Side-chain requirements of a nanobody interface with a DUF1508 domain-containing protein

A protein surface made largely of loops poses an awkward chemical problem: a binder must cover its nonpolar groups while replacing the hydrogen bonds that its polar groups would otherwise make with water. The site considered here, on a DUF1508 domain-containing protein from Ajellomycetaceae, mixed aromatic, polar and charged residues across several loops and a little strand. All structures and effects were computed, by comparing predicted interfaces, and none was measured.

The target sequence was: MAVLYVAIYRPTDNKGTYHWALFLEDGQDLTISQAWGSPFSFKYDERKADPRNSKHHEENIFVAEIDDTQGYHETVRAQEINNELLSWGCQQWVLEALESLNDSGIISDYAHAEAKEKLDLIFGEEADD

The starting nanobody, of 114 residues, was: QVQLVESGGGLVQAGGSLRLSCAASGSLSNIETSGWYRQAPGKQRELVAAINSEDIIKYADSVKGRFTLSRDNAKNTVYLQMNSLKPEDTAVYYCNVFDGESYWGQGTQVTVSS

The predicted pose of the binder on its target:
């Protein structure tokens, strides 16, 4: 049984918006999945790492327990990176990936709605000292 | 360490032009993107124009055809030529550089009077 979170990171020097990533804790198999980059130049990035070891890490927001970890990885690896839209970035990627996970039945409607409610409250917020 | 200094802001009448400059101190050899953002009072910061490492330039729809982004790598400087300015363009303009980390200038005020 794996556990899925959205990992939230502070931007460098506390300037700009927060960075979001998906974090799957599958026992000792720790995987971060994210859109990494800047506007018009994002790419899918996957790392074996614990977000809590980053000094920029702010929190993990619980999403769901994951039974189908193979389906999870296939879904997030296939998730579209949209370099055509000026306003698209890592936060939009996370929201879109969670929707795809829900559409595939990997996370329940309840888990998706709960996570989305929390994320919508902080979407686009800029860090401040 | 990279430090960014913006210049070229000011007060201008509608229909006028301004040219913003952003000079970087330090090495820019690993820059992935450079660009300009703006923030009007009471509004969210928005991306105005950006250029990537492949010299592809993108603009916000609201400025297409009026603003031109350019880069001079020899001077470590990016420019924003702003023509046909409108009161809606009034904002603080921030230079941004991303090389795996994001760097910001302190901002330069642009005010367009009607």
């Amino acid at each position: 049984m794996a556990v899925l979170y959205v990992a939230i990171y502070r931007p460098t020097d506390n300037k700009g918006t927060y960075h979001w990533a998906l974090f799957l804790e599958d026992g000792q198999d720790l995987t971060i999945s994210q859109a990494w980059g800047s506007p018009f130049s994002f790419k899918y990035d996957e790392r074996k790492a614990d977000p809590r070891n980053s000094k920029h890490h702010e929190e993990n927001i619980f999403v769901a327990e994951i039974d189908d970890t193979q389906g999870y990885h296939e879904t997030v690896r296939a998730q579209e990176i949209n370099n055509e839209l000026l306003s698209w970035g890592c936060q939009q990627w996370v929201l879109e990936a969670l929707e795809s996970l829900n559409d595939s039945g990997i996370i329940s409607d309840y888990a998706h709605a709960e996570a989305k409610e929390k994320l919508d409250l902080i979407f686009g917020e800029e860090a401040d000292d | 360490q990279v430090q960014l200094v913006e210049s070229g802001g000011g007060l201008v009448q509608a229909g006028g032009s301004l040219r913003l400059s952003c000079a970087a101190s330090g090495s820019l050899s690993n820059i992935e993107t450079s660009g300009w953002y703006r923030q009007a009072p009471g509004k969210q910061r928005e991306l105005v124009a950006a250029i990537n490492s492949e010299d592809i330039i993108k603009y916000a729809d609201s400025v297409k055809g009026r603003f031109t982004l350019s880069r001079d790598n020899a001077k470590n400087t990016v420019y924003l030529q702003m023509n046909s300015l409108k009161p809606e363009d009034t904002a603080v303009y921030y230079c941004n550089v991303f090389d795996g980390e994001s760097y910001w200038g302190q901002g330069t005020q642009v005010t367009v009077s009607s």

Numbering ran sequentially along each chain, without an antibody scheme. Each design was made from, and compared with, the best one so far, called the reference.

The first design replaced S with A at position 29 in CDR1, N with L at 52 and E with D at 54 in CDR2, and G with R at 100 in CDR3. It was predicted to strengthen binding greatly and became the reference. The starting nanobody had no reliable placement, but now L52 packed against target F40, a natural pairing of aliphatic chain and aromatic ring, and the backbone of R100 hydrogen-bonded to target W36. A29 and D54 made no persistent contact. No single replacement could be credited.

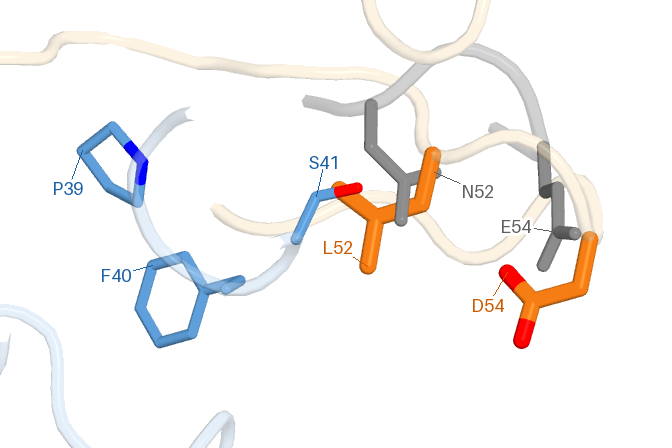
N to L at position 52 and E to D at 54 near target P39, F40 and S41, with old side chains gray, new ones orange and target residues blue. Here and below, any dashes link polar atoms that lie close in one sampled model; the description keeps to bonds found in a majority of the models.

Changing T to D at position 33 in CDR1 and K to I at 58 in CDR2 was predicted to weaken binding sharply. Binder T33 had hydrogen-bonded to target S38, and K58 had lain against target F40; the variant had no dependable pose. A carboxylate is costlier to strip of water than a hydroxyl, and isoleucine lacks the reach of lysine, so either could have been responsible.

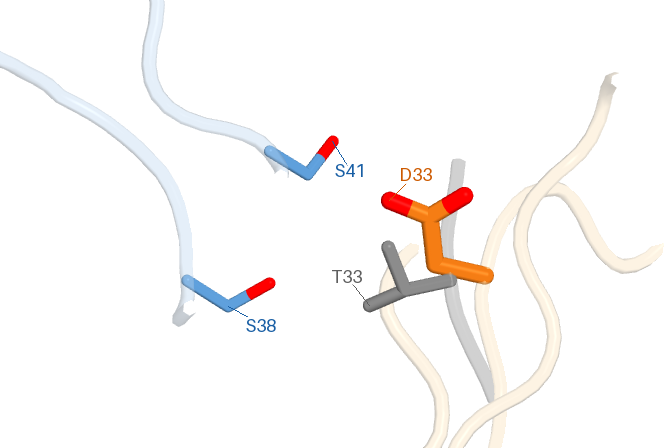
T to D at position 33, overlaid on the reference pose, with target S38 and S41.

The next design combined E to D at position 32 in CDR1 with R to E at 100. Predicted binding was much weaker, and no placement was convincing. Binder E32 had only grazed target K43, while R100 had bonded to target W36 through its backbone, which glutamate also possesses. The charge reversal may have mattered, but these contacts did not explain the loss.

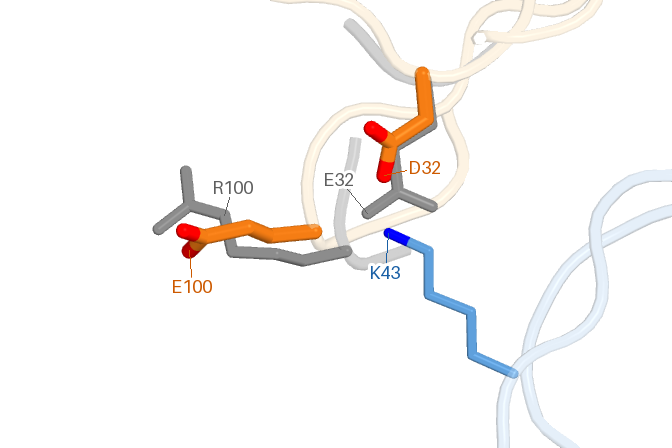
R to E at position 100 and E to D at 32, overlaid on the reference pose, with target K43.

Replacing K with F at position 58 and F with D at 98 in CDR3 was also predicted to weaken binding greatly. The reference had packed K58 on target F40 and F98 on target W36 and G37, whereas this design found no reliable pose. Aspartate plausibly made a poor substitute for a ring lying against tryptophan, although the rigid new side chain at 58 could have contributed.

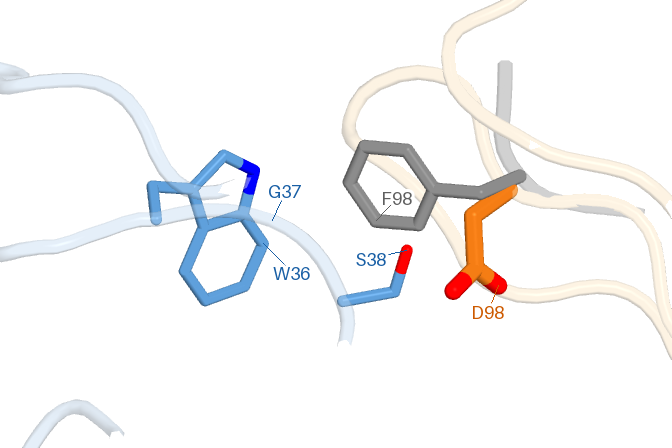
F to D at position 98, overlaid on the reference pose, with target W36, G37 and S38.

T to H at position 33, together with F to L at 98, left predicted binding essentially unchanged, and the reference was kept. The nanobody adopted a different pose. Binder H33 hydrogen-bonded to and packed against target S41, in place of threonine's bond to S38, and L98 covered target W36 and G37 as phenylalanine had. Keeping one position polar and the other hydrophobic apparently allowed an equivalent arrangement.

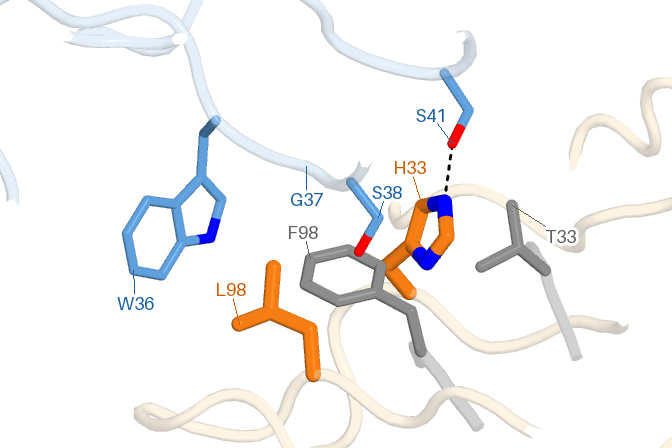
F to L at position 98 and T to H at 33, with target W36, G37, S38 and S41.

Another design carried E to D at position 32, L to F at 52, K to L at 58 and R to V at 100. A large weakening was predicted, with no settled pose. Both L52 and K58, which had packed on target F40, were altered, as were the residues that brushed target K43 and bonded to W36. Added hydrophobicity was evidently insufficient, though the damage could not be localized.

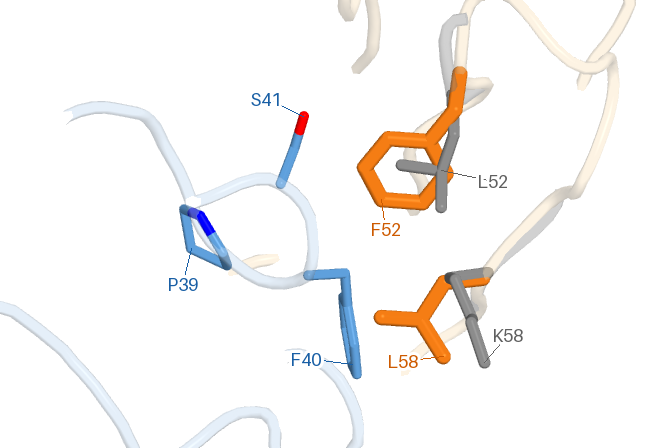
L to F at position 52 and K to L at 58, overlaid on the reference pose, with target P39, F40 and S41.

With L to W at position 52 and F to T at 98, binding was predicted to weaken markedly. The packing of L52 on target F40, and of F98 on target W36 and G37, gave way to an uncertain placement. Tryptophan may have been too bulky for the first patch, or threonine too small and polar for the second.

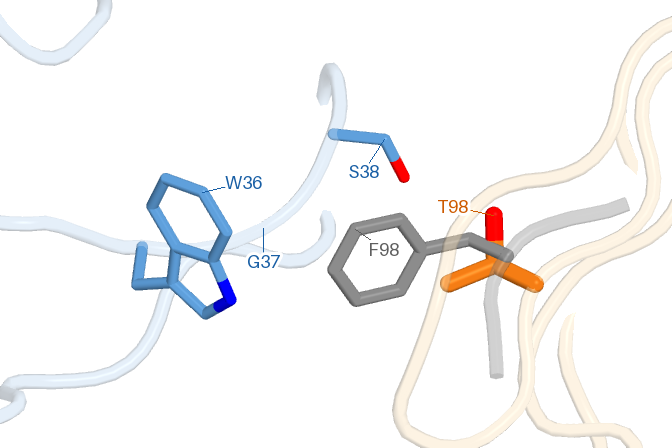
F to T at position 98, overlaid on the reference pose, with target W36, G37 and S38.

Two CDR1 replacements, I to V at position 31 and S to A at 34, were predicted to strengthen binding, and both were carried forward. Neither position touched the target consistently before or after, so direct contacts did not account for the gain. An effect on the conformation of the loop bearing binder T33 was one possibility.

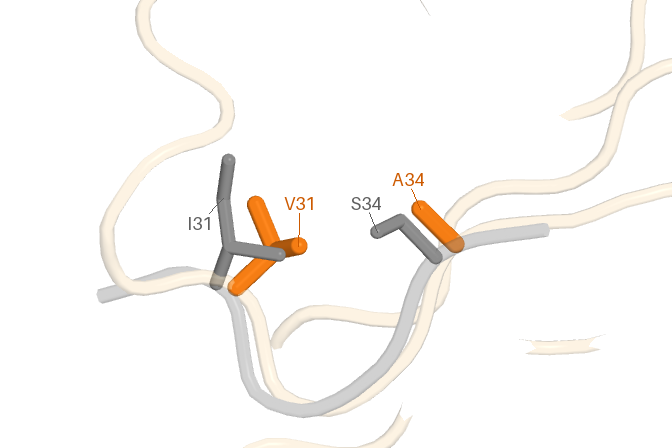
I to V at position 31 and S to A at 34, with no target residue close enough to draw.

Against this new reference, L to V at position 52 and S to D at 102 in CDR3 were predicted to weaken binding substantially. The pose changed: V52 packed on target L30, K48 and A49 instead of F40, and D102 formed a salt bridge with target R47 where serine had made no lasting contact. The new ion pair apparently did not compensate for leaving the earlier arrangement.

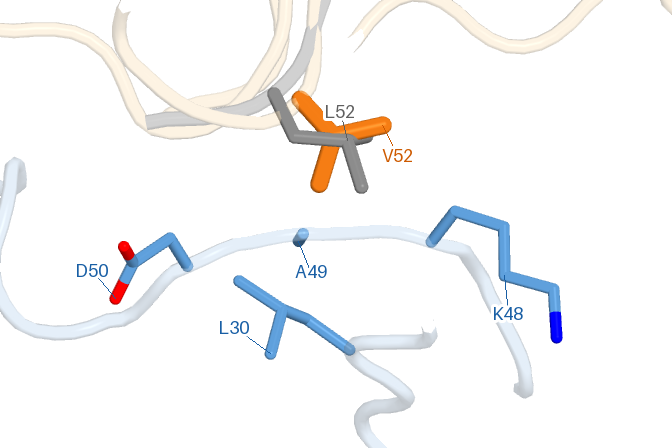
L to V at position 52, with the old binder overlaid on the new pose, beside target L30, K48, A49 and D50.

For F to K at position 98 with S to H at 102, the prediction was again much weaker binding. Binder F98 had by now been resting on target S38 as well as W36 and G37, while S102 had no regular partner. The variant could not be placed with confidence, perhaps because a flexible, charged chain had replaced the hydrophobic ring.

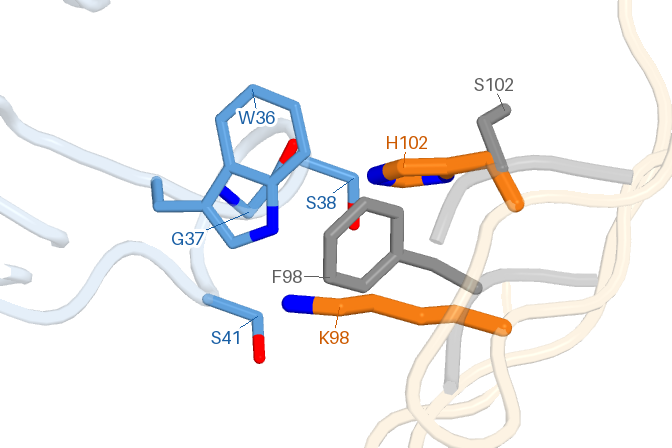
F to K at position 98 and S to H at 102, overlaid on the reference pose, with target W36, G37, S38 and S41.

Pairing E to D at position 32 with R to G at 100 was predicted to weaken binding considerably. Yet G100 kept the backbone hydrogen bond to target W36, and D32 grazed target S41 and K43 where glutamate had grazed S41. These contacts left the result unexplained, but showed that preserving the backbone bond was not enough.

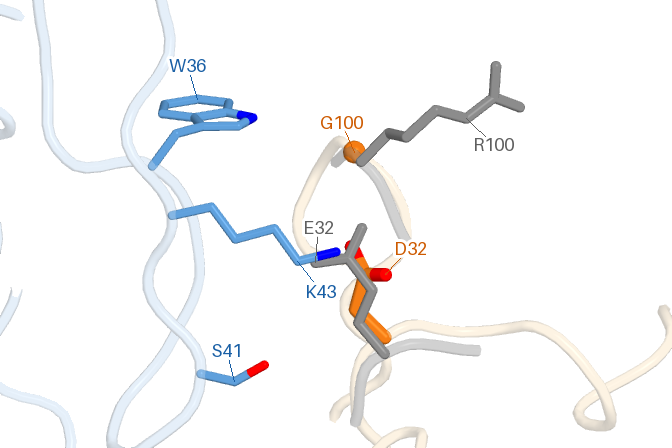
R to G at position 100 and E to D at 32, with target W36, S41 and K43.

The following design changed I to T at position 56 in CDR2 and S to P at 102. It was predicted to strengthen binding and became the reference. Position 56 remained without steady contact, while P102, unlike serine, lightly touched target T12 and W36. Proline restricts the backbone and may have steadied CDR3, although its effect was not separated from that of T56.

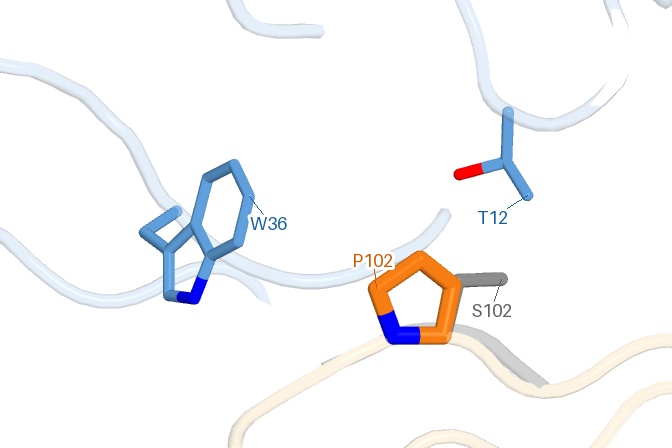
S to P at position 102, with target T12 and W36.

Replacing T with I at position 33 and P with I at 102 produced a large predicted weakening, and the pose became unreliable. Isoleucine had no hydroxyl to reproduce the bond from T33 to target S38. Nor could it constrain the backbone like P102, which had brushed target T12 and W36. Either loss might have mattered.

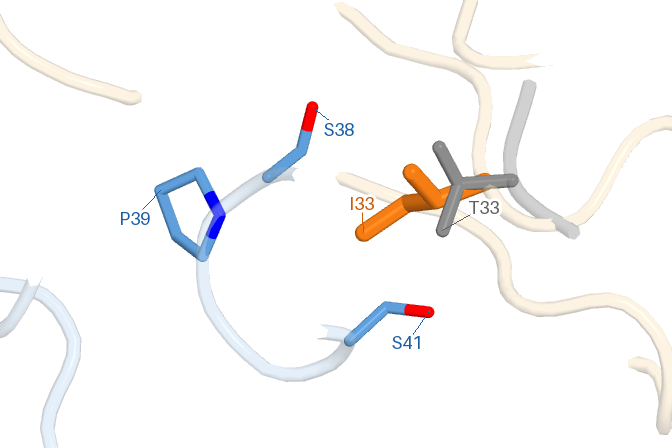
T to I at position 33, with target S38, P39 and S41.

A design with T to H at position 33, L to F at 52, K to T at 58 and F to K at 98 was predicted to bind far more weakly. It altered the binder's partners for target S38, F40, W36 and G37 at once, and no credible pose emerged. Since H33 had been tolerated alongside L98, suspicion fell more on the three packing positions.

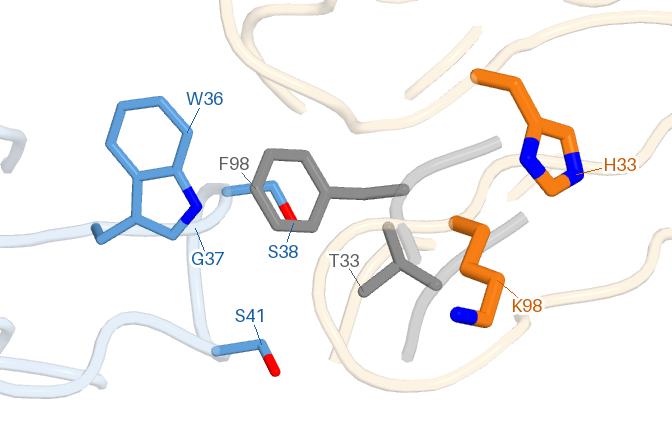
F to K at position 98 and T to H at 33, with target W36, G37, S38 and S41.

Combining L to W at position 52 with three CDR3 replacements, F to M at 98, E to D at 101 and P to V at 102, was predicted to weaken binding severely. No firm placement replaced the packing of L52 and F98, or the light touches of E101 on target W36 and R47 and of P102 on T12 and W36. Methionine kept position 98 hydrophobic, but the other replacements prevented any verdict on it.

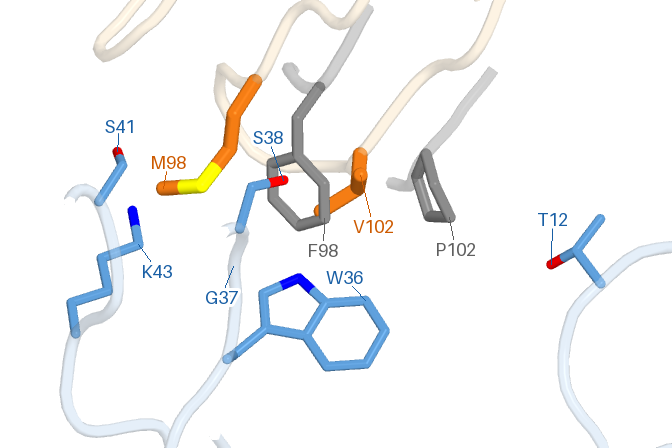
F to M at position 98 and P to V at 102, with target T12, W36, G37, S38, S41 and K43.

When L to W at position 52 accompanied F to N at 98, predicted binding again fell steeply and the pose was undetermined. Asparagine offered a small polar amide where phenylalanine had covered target W36, G37 and S38. Tryptophan, replacing the leucine against target F40, had now featured in three weakened designs, though always with a replacement at 98.

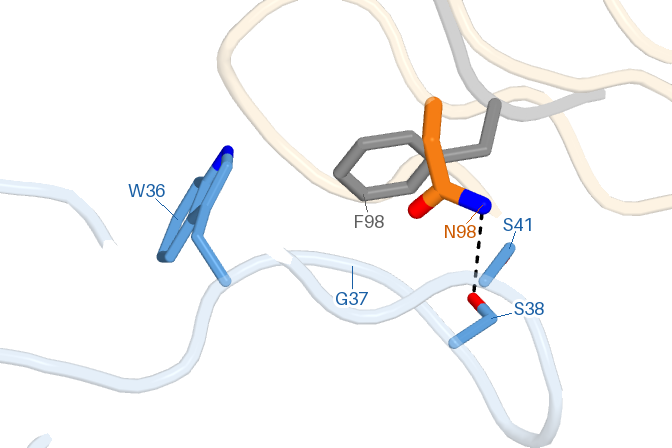
F to N at position 98, with target W36, G37, S38 and S41.

E to S at position 32 and K to I at 58 were together predicted to weaken binding greatly, leaving no trustworthy pose. Binder E32 had merely skimmed target S41, whereas K58 had packed on target F40. Lysine can lay its methylene groups along a ring while its charged tip stays in water, which isoleucine cannot imitate; the lost charge at 32 remained another explanation.

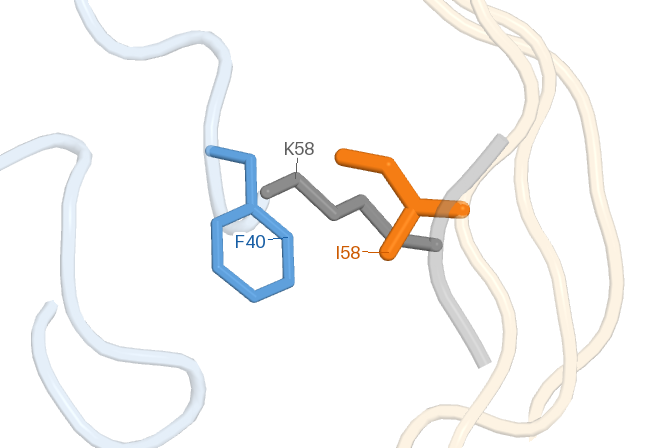
K to I at position 58, with target F40.

Changing F to W at position 98 and R to S at 100 was predicted to weaken binding strongly. Nevertheless, binder W98 packed on target W36, G37 and S38 as before, and S100 retained the backbone bond to target W36. The larger ring may have fitted less well, or arginine may have contributed indirectly; the contacts did not distinguish these possibilities.

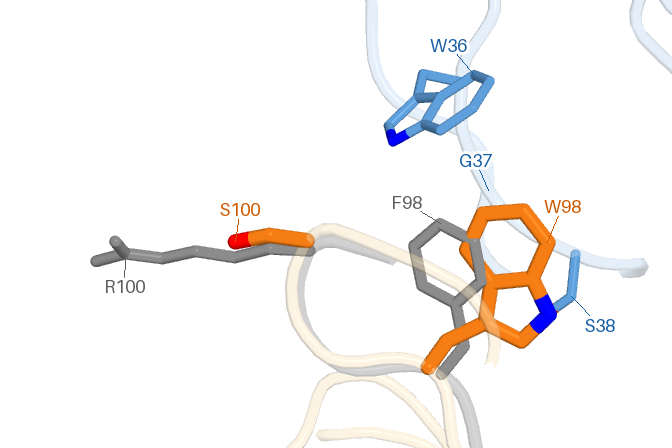
F to W at position 98 and R to S at 100, with target W36, G37 and S38.

The best design overall was therefore the one that introduced T56 and P102, retaining A29, V31, A34, L52, D54 and R100 from earlier designs. It was predicted to bind far more strongly than the starting nanobody, although its interface was modelled with only moderate confidence.

Its sequence was: QVQLVESGGGLVQAGGSLRLSCAASGSLANVETAGWYRQAPGKQRELVAAILSDDTIKYADSVKGRFTLSRDNAKNTVYLQMNSLKPEDTAVYYCNVFDREPYWGQGTQVTVSS

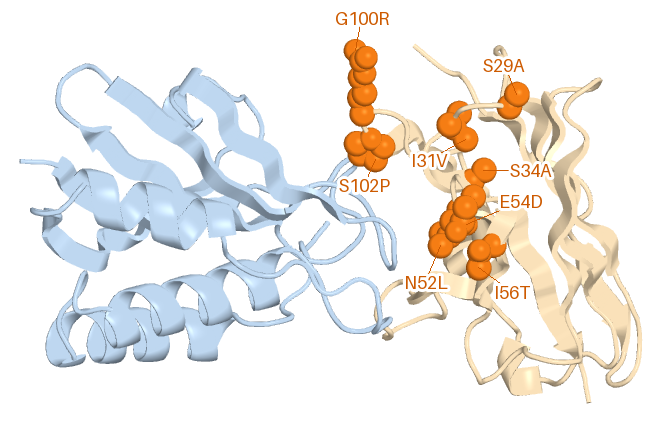
The final complex, with the target pale blue, the binder pale orange and side chains differing from the start as orange spheres.

The unaltered framework supplied part of this interface. Binder Q44 hydrogen-bonded to the backbone of target G124 and packed on E126. Binder R45 packed on target K15, hydrogen-bonded to its backbone, and made a backbone bond to target E126. Binder L47 lay against target F40 and L86, binder Y94 against target K15, and binder W104 against target T12.

Overall, the predictions favored a binder that gripped the target from W36 to S41. They favored leucine at 52 and lysine at 58 against target F40, and a hydrophobic side chain at 98 over target W36 and G37: phenylalanine, or leucine when paired with H33. At 33 they favored a neutral hydrogen-bonding group, with threonine addressing target S38. They also favored keeping E32, R100 and P102, with small residues at 31 and 34, for reasons the contacts did not fully reveal. They disfavored polar or charged residues at 98, aromatic residues at 52, replacement of K58, and gaining a salt bridge at the expense of the pose. Because every design changed several positions, these preferences remained inferences from combinations.